# Redesigning a minibinder against Spore-associated protein A

The target was Spore-associated protein A from Actinomycetes.

Target sequence: MIDSAALTAGGTRRGRVYLLYNAGNGYNCVVTLKDTDVGRATTVSAYLEVQGKARSIDSGAFEYYAGPVRASAAGACVKWGGAVAGASYGSPFEHCG

Starting binder sequence: MNILEMSPEERKEIIEKYYEKMVEVAKEEAKKGKGISLEELKKIRKKFRSAASSPKRLIKALVIYAAMMADYPKYAEVMDEMMEEMGVPGK

A model of the two together, with the target as the first chain:
């Protein structure tokens, strides 16, 4: 299963953050893909937080993407999100499986 | 040669090579009642092939499905080989 959100600023989609999840086994993975400045190191981030646990974050000056950030979340909700310069997304706790 | 320097035909050849390997993994995993179905693998192959003319679009698709396939170790091995042969850049 794949969920995603656009990272838009000034009318331009600068990236998209993806949650990849398997409700059957609790696998969760977050990747943020850049749509602008692709191939140039710019700040981009991805995070995944399993309810009741510390948030896992991958953030840095990357050329193409941030992540993968992985966790097992069987029986728990997750928050997921990411950012590029000027745009971010953060989900509520969801996909409680 | 990296993915940016390849022609669409070269990218498609690598996509086909590793699709054939994925099918063999799928046959073995199906005997165990698990894995990614052949139907889903055909959809993934189609997405890679449709992106082959745009290296940036293909990088996005490869990174996403590699992240998905990490949940399936036998497929992840094949996917890692494919991304290495295609010269997909690191993050």
């Amino acid at each position: 299963m794949i969920d995603s959100a656009a990272l838009t600023a000034g009318g331009t989609r600068r990236g998209r953050v993806y949650l990849l999840y398997n409700a059957g086994n609790g696998y969760n993975c977050v990747v943020t893909l850049k749509d602008t400045d692709v191939g140039r190191a710019t700040t981009v981030s991805a995070y995944l937080e399993v309810q009741g646990k510390a948030r896992s974050i991958d953030s840095g000056a990357f050329e193409y993407y941030a992540g993968p950030v992985r966790a097992s979340a069987a029986g728990a909700c997750v928050k997921w999100g990411g950012a590029v310069a000027g745009a971010s997304y953060g989900s509520p706790f969801e996909h409680c499986g | 040669m990296n993915i940016l320097e390849m022609s669409p035909e070269e990218r498609k050849e690598i996509i086909e090579k590793y699709y054939e390997k994925m099918v063999e993994v799928a046959k073995e995993e199906a005997k165990k009642g698990k894995g990614i179905s052949l139907e889903e693998l055909k959809k993934i192959r189609k997405k890679f092939r449709s992106a082959a003319s745009s290296p940036k679009r293909l990088i996005k698709a490869l990174v996403i499905y590699a992240a998905m396939m990490a949940d399936y170790p036998k497929y992840a091995e094949v996917m890692d080989e494919m991304m290495e042969e295609m010269g997909v850049p690191g993050k």

Every structure and every effect on binding described here was predicted by computer, not measured.

## Round 1: Lys60Tyr

Lys60, on the binder's third helix, lay against target Leu33 and formed a salt bridge with target Asp35, close to the like charge of target Arg13. With Lys60Tyr, the complex was predicted to form about as readily as before, so the starting design remained the running best.

The tyrosine touched target Leu33 and Tyr64 and hydrogen-bonded to the target backbone at Lys34 and Tyr64. These contacts may have offset the lost salt bridge, although other parts of the interface also shifted.

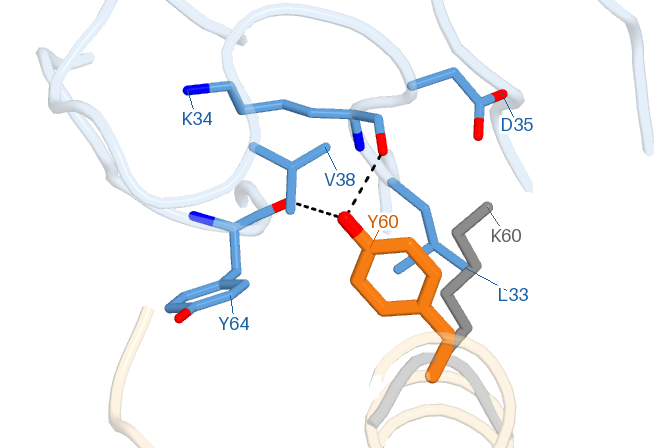
Lys60Tyr, with the old side chain in gray, the new one in orange, and target Leu33, Lys34, Asp35, Val38 and Tyr64 in blue. Each close-up shows one of several predicted models, with close polar atoms joined by dashes; the discussion ignores those that don't recur across predictions.

## Round 2: Val63Leu

The binder's Val63, also on the third helix, nestled against target Leu33 and Tyr65. Val63Leu was predicted to make for a far worse binder and was dropped.

The variant could not be placed reliably on the target, leaving no new contacts to read. Leucine is hydrophobic like valine but longer, which suggested that this site had little room to spare.

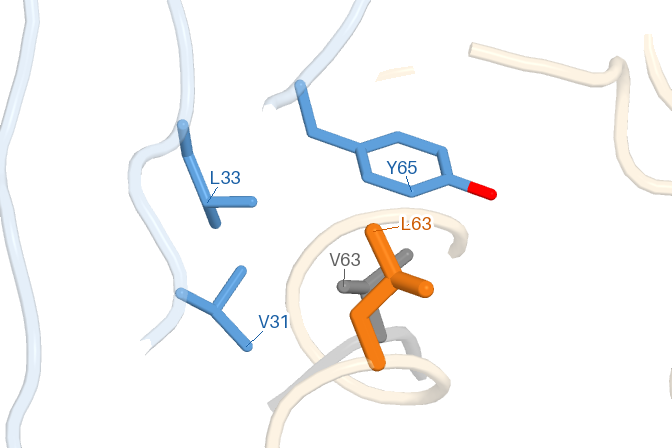
Val63Leu beside target Val31, Leu33 and Tyr65.

## Round 3: Glu10Gln

Glu10, on the binder's first helix, had no lasting contact with the target. The Glu10Gln swap, which removed a negative charge, hurt predicted binding.

The glutamine made no stable contact either. Elsewhere, binder Ala70 and Asp71 engaged target Arg70, while binder Ala67 lost its backbone hydrogen bond to target Tyr27. These indirect shifts offered no clear explanation.

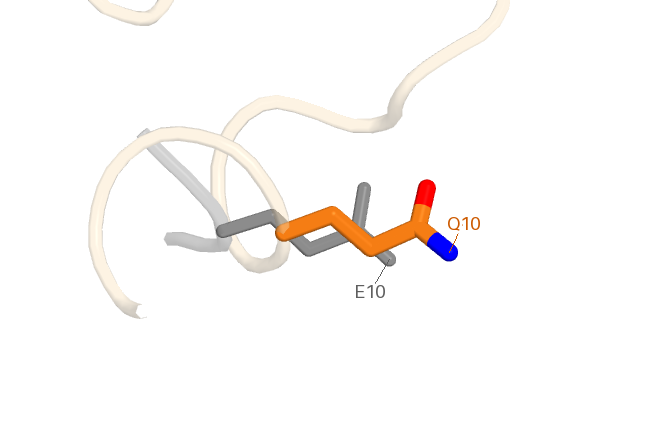
Glu10Gln, with no target residue near enough to be drawn.

## Round 4: Met68Glu

Met68, on the binder's third helix, only grazed target Leu20 and Tyr27. Judged against the running best, Met68Glu conferred greatly diminished binding in the prediction.

The glutamate pressed against target Leu20, and binder Ala67 lost its backbone hydrogen bond to target Tyr27. A carboxylate gives up water to sit against a leucine and gets no polar partner in return, which may have been the cost in this particular pose.

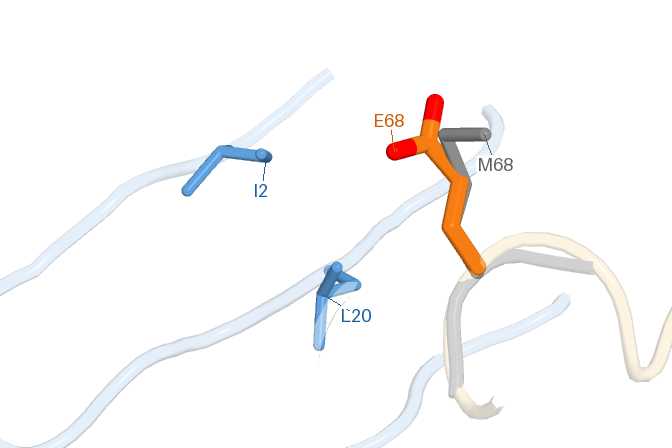
Met68Glu near target Ile2 and Leu20.

## Round 5: Val63Glu

This swap put a charged side chain where binder Val63 met target Leu33 and Tyr65. With Val63Glu, the complex was expected to form far less readily.

No dependable bound arrangement emerged. Glutamate is both longer and much more polar than valine, so it probably suited this hydrophobic patch in neither shape nor chemistry.

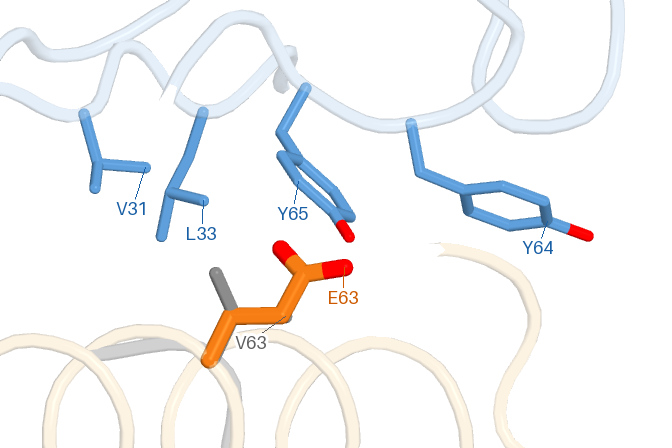
Val63Glu laid onto the earlier design's pose, with target Val31, Leu33, Tyr64 and Tyr65.

## Round 6: Asp71Glu

Asp71, on the binder's third helix, hydrogen-bonded to target Asn22 and Asn25 and leaned on target Tyr27. Asp71Glu made for a worse binder in the prediction, and the starting design stayed the running best.

The glutamate kept the same partners, so the contacts did not explain the decline. One possibility is that a longer, more flexible side chain was harder to hold in the same hydrogen-bonding geometry.

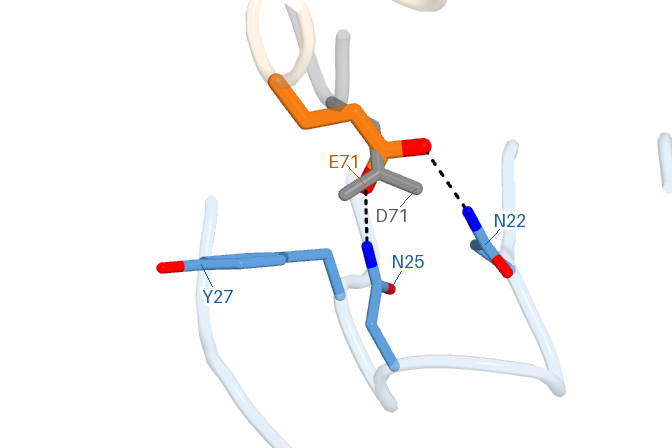
Asp71Glu with target Asn22, Asn25 and Tyr27.

## Round 7: Val88Ile

Val88 sat in the loop at the binder's C-terminal end and made no consistent contact with the target. The Val88Ile swap helped predicted binding and was carried forward as the new running best.

Larger by one carbon, the isoleucine reached target Tyr64. Binder Leu4 also settled onto target Val38 and Tyr64, and binder Lys56 gained a hydrogen bond to the backbone of target Asp35. In exchange, binder Ile64 left target Leu33, and binder Ala67 and Asp71 left target Tyr27. The gain plausibly came from both the added hydrophobic contact and this wider adjustment.

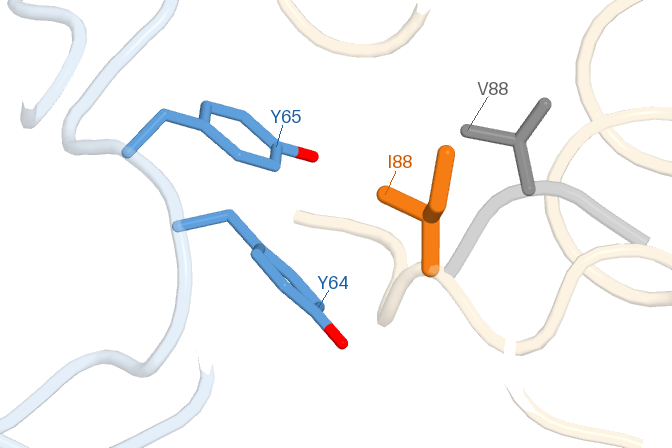
Val88Ile beside target Tyr64 and Tyr65.

## Round 8: Lys56Leu

In the new running best, Lys56 on the binder's third helix hydrogen-bonded to the backbone of target Asp35 and lay along that residue and target Val38. Judged against this design, Lys56Leu conferred much weaker predicted binding.

The leucine still touched target Val38, but its side chain could not donate a hydrogen bond. Binder Leu4 also came away from target Val38 and Tyr64, although binder Asp71 regained target Tyr27. The lysine's amino group may have been securing this edge of the interface.

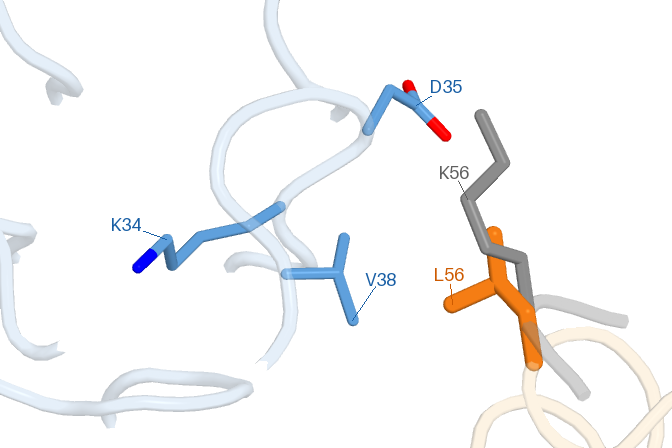
Lys56Leu with target Lys34, Asp35 and Val38.

## Round 9: Lys91Arg

Lys91, the binder's C-terminal residue, formed a salt bridge with target Asp58, rested on target Phe62, Tyr65 and Gly67, and hydrogen-bonded to the backbone of that tyrosine. After Lys91Arg, the complex was predicted to form less readily.

Arginine kept the salt bridge and the aromatic contacts, and its backbone bonded to that of target Glu63. However, it lost target Gly67 and the hydrogen bond to target Tyr65. Its broad, flat tip probably fitted less well than lysine's compact one.

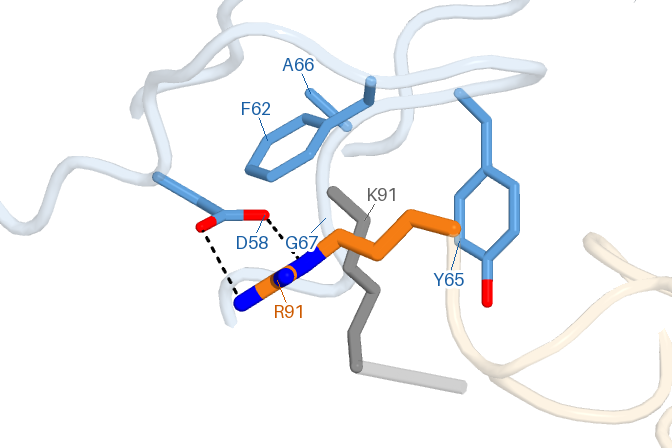
Lys91Arg, with the old binder laid onto the new pose, among target Asp58, Phe62, Tyr65, Ala66 and Gly67.

## Round 10: Met68Glu

Met68Glu was tried again, now on the design carrying Ile88, where the backbone of binder Met68 hydrogen-bonded to target Asn22. It made for an essentially unchanged binder in the prediction and was not kept.

This time the glutamate merely brushed target Met1, while binder Lys91 picked up target Pro68. The charge was no longer pressed against target Leu20, which may explain the contrast with round 4. A swap's effect can depend on the design that receives it.

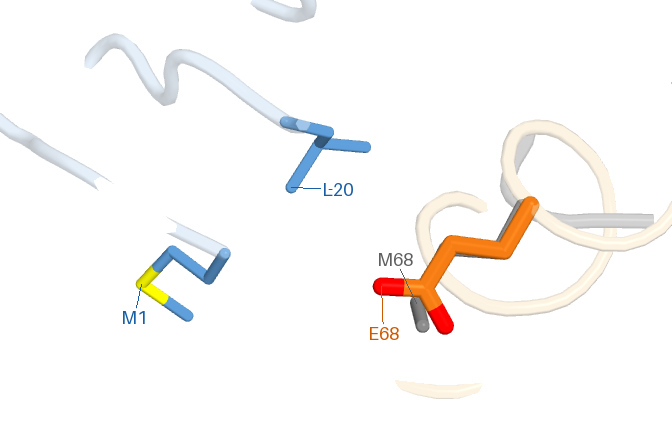
Met68Glu near target Met1 and Leu20.

## Round 11: Ala70Leu

Ala70, on the binder's third helix, touched the target's Arg70. The Ala70Leu swap helped predicted binding and joined Val88Ile in the running best.

The leucine stayed against target Arg70 and extended to target Pro68, which binder Lys91 now touched as well. A proline ring and the carbon stem of an arginine both offer nonpolar surface, and leucine probably covered what alanine had been too short to reach.

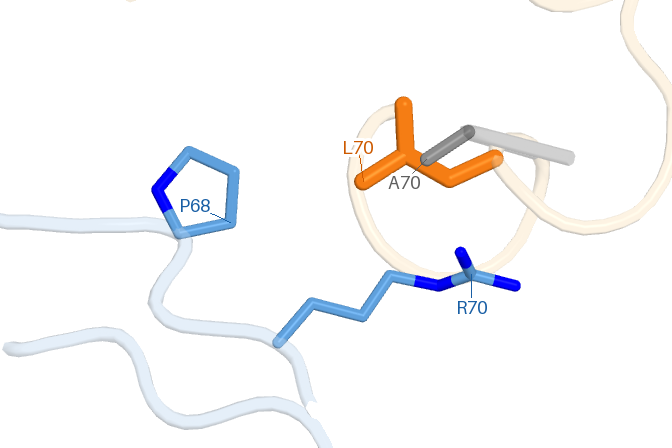
Ala70Leu beside target Pro68 and Arg70.

## Round 12: Lys60Arg

By now, binder Lys60 hydrogen-bonded to target Tyr18 and lay against both that ring and target Leu33. Judged against the running best, Lys60Arg conferred no appreciable change in predicted binding and was left out.

Arginine kept the packing, lost the hydrogen bond and approached the positive charge of target Arg13. Together with round 1, this suggested that the position accepted several large side chains without depending on any one polar contact.

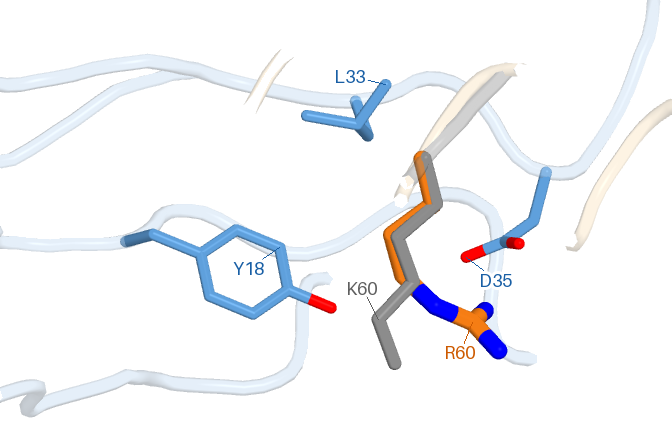
Lys60Arg with target Tyr18, Leu33 and Asp35.

## Round 13: Lys56Met

Binder Lys56 still touched target Asp35 and Val38 and hydrogen-bonded to the aspartate's backbone. With Lys56Met, which offered a similarly flexible chain without the amino group, the complex was predicted to form far less readily.

Methionine held on to target Val38 alone. Despite some gains elsewhere, binder Leu4 again left target Val38 and Tyr64, and binder Pro89 lost its backbone hydrogen bond to target Tyr65. The parallel with leucine strengthened the inference that lysine's charged, hydrogen-bonding tip mattered here.

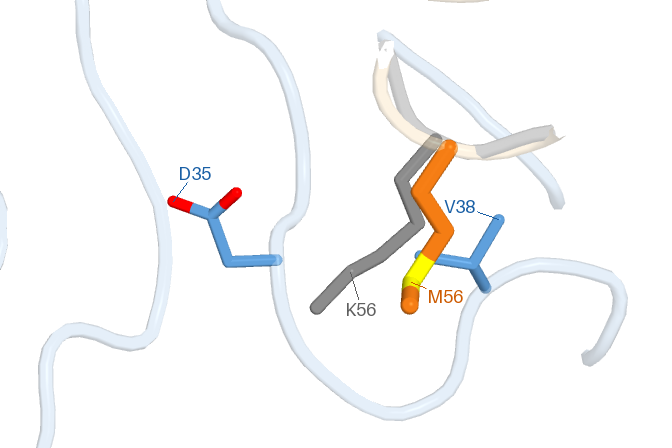
Lys56Met beside target Asp35 and Val38.

## Round 14: Val63Ile

In the running best, binder Val63 sat among target Val31, Leu33 and Tyr65. Val63Ile, which preserved valine's branching and added one carbon, was predicted to make for a far worse binder.

Isoleucine touched the same residues, and binder Ile64 even regained target Leu33, so the contacts alone did not account for the drop. Crowding seemed the likeliest cause, since leucine, glutamate and isoleucine are all larger than valine and all fared badly.

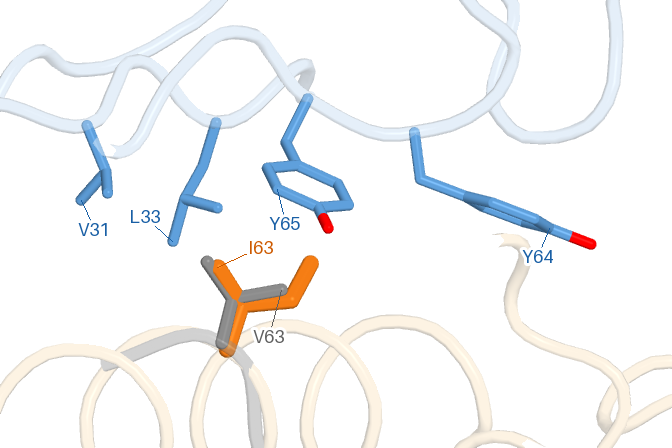
Val63Ile among target Val31, Leu33, Tyr64 and Tyr65.

## Round 15: Leu4Glu

Leu4, in the loop at the binder's N-terminal end, rested on target Val38 and Tyr64. The Leu4Glu swap hurt predicted binding.

Glutamate replaced that packing with a hydrogen bond to target Tyr64, while binder Met68 gained contact with target Leu20. A hydrogen bond that must compete with water was probably a poor trade for covering hydrophobic surface.

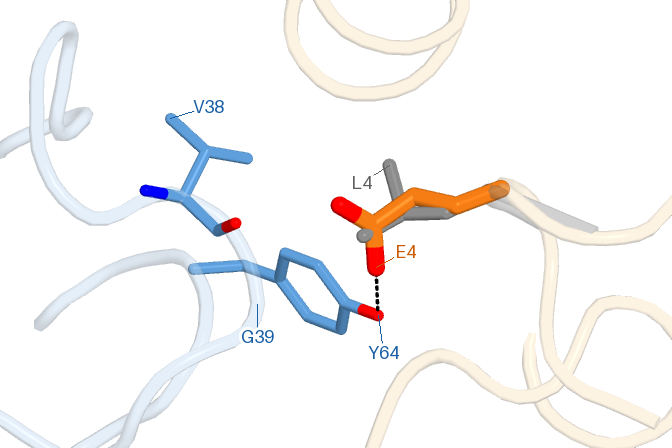
Leu4Glu with target Val38, Gly39 and Tyr64.

## Round 16: Lys47Met

Lys47, on the binder's second helix, had no regular partner on the target. Judged against the running best, Lys47Met left predicted binding about the same and was not adopted.

Methionine found no partner either, so the position probably contributed little to the interface.

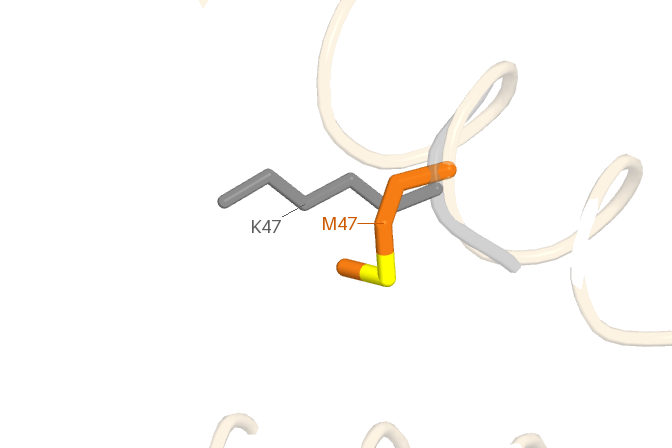
Lys47Met, with no target residue close enough to show.

## Round 17: Ile3Val

Ile3, in the binder's N-terminal loop, made only glancing contact with target Tyr64. With Ile3Val, the complex was expected to form about as readily, and the running best stood.

Valine skimmed the same tyrosine, suggesting that the missing carbon had done little. Elsewhere, binder Lys60 gained a salt bridge with target Asp35 but neared the like charge of target Arg13, effects that may have cancelled.

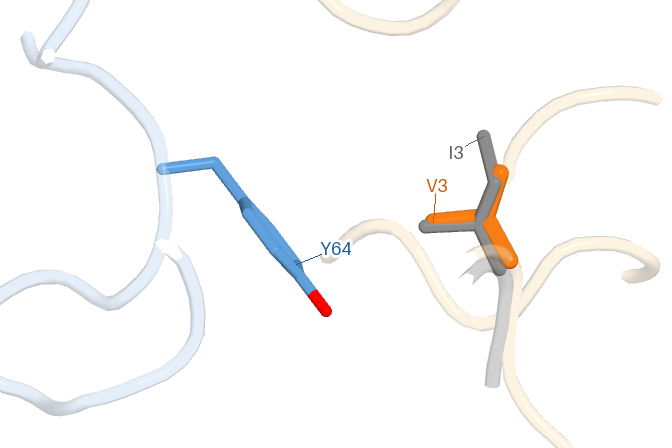
Ile3Val near target Tyr64.

## The final design

The best design overall carried Val88Ile and Ala70Leu. It was predicted to bind far better than the starting design, and its interface was modelled with confidence.

Final binder sequence: MNILEMSPEERKEIIEKYYEKMVEVAKEEAKKGKGISLEELKKIRKKFRSAASSPKRLIKALVIYAAMMLDYPKYAEVMDEMMEEMGIPGK

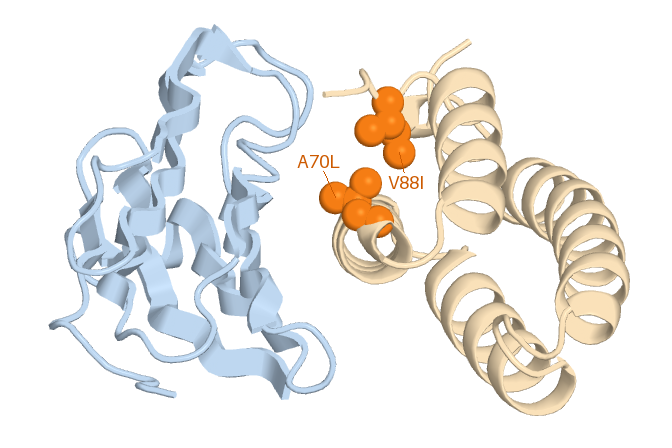
The whole final complex, with the target in pale blue, the binder in pale orange, and the side chains changed by Ala70Leu and Val88Ile as orange spheres.

## What this target wants from a binder

The predictions favored an interface carried by the binder's third helix and both terminal loops. On the helix, they favored a small valine at 63 against target Val31, Leu33 and Tyr65, and a larger leucine at 70 across target Pro68 and Arg70. The preferred polar residues were lysine at 56, bonding to the backbone of target Asp35, and a short aspartate at 71, meeting target Asn22, Asn25 and Arg70. Binder position 60 was more forgiving, accepting tyrosine or arginine.

In the loops, the predictions favored hydrophobic cover around target Val38, Tyr64 and Tyr65, supplied by binder Leu4 and Ile88, the latter resting on Tyr65 in the final model. They also preferred lysine at binder position 91, paired with target Asp58.

The changes to avoid, by these predictions, were enlarging binder residue 63, making 56 hydrophobic, putting an acid at 4, and possibly pressing one against target Leu20. Even swaps that kept the charge, Asp71Glu and Lys91Arg, were disfavored, suggesting that these polar sites depended on side-chain length and shape as well.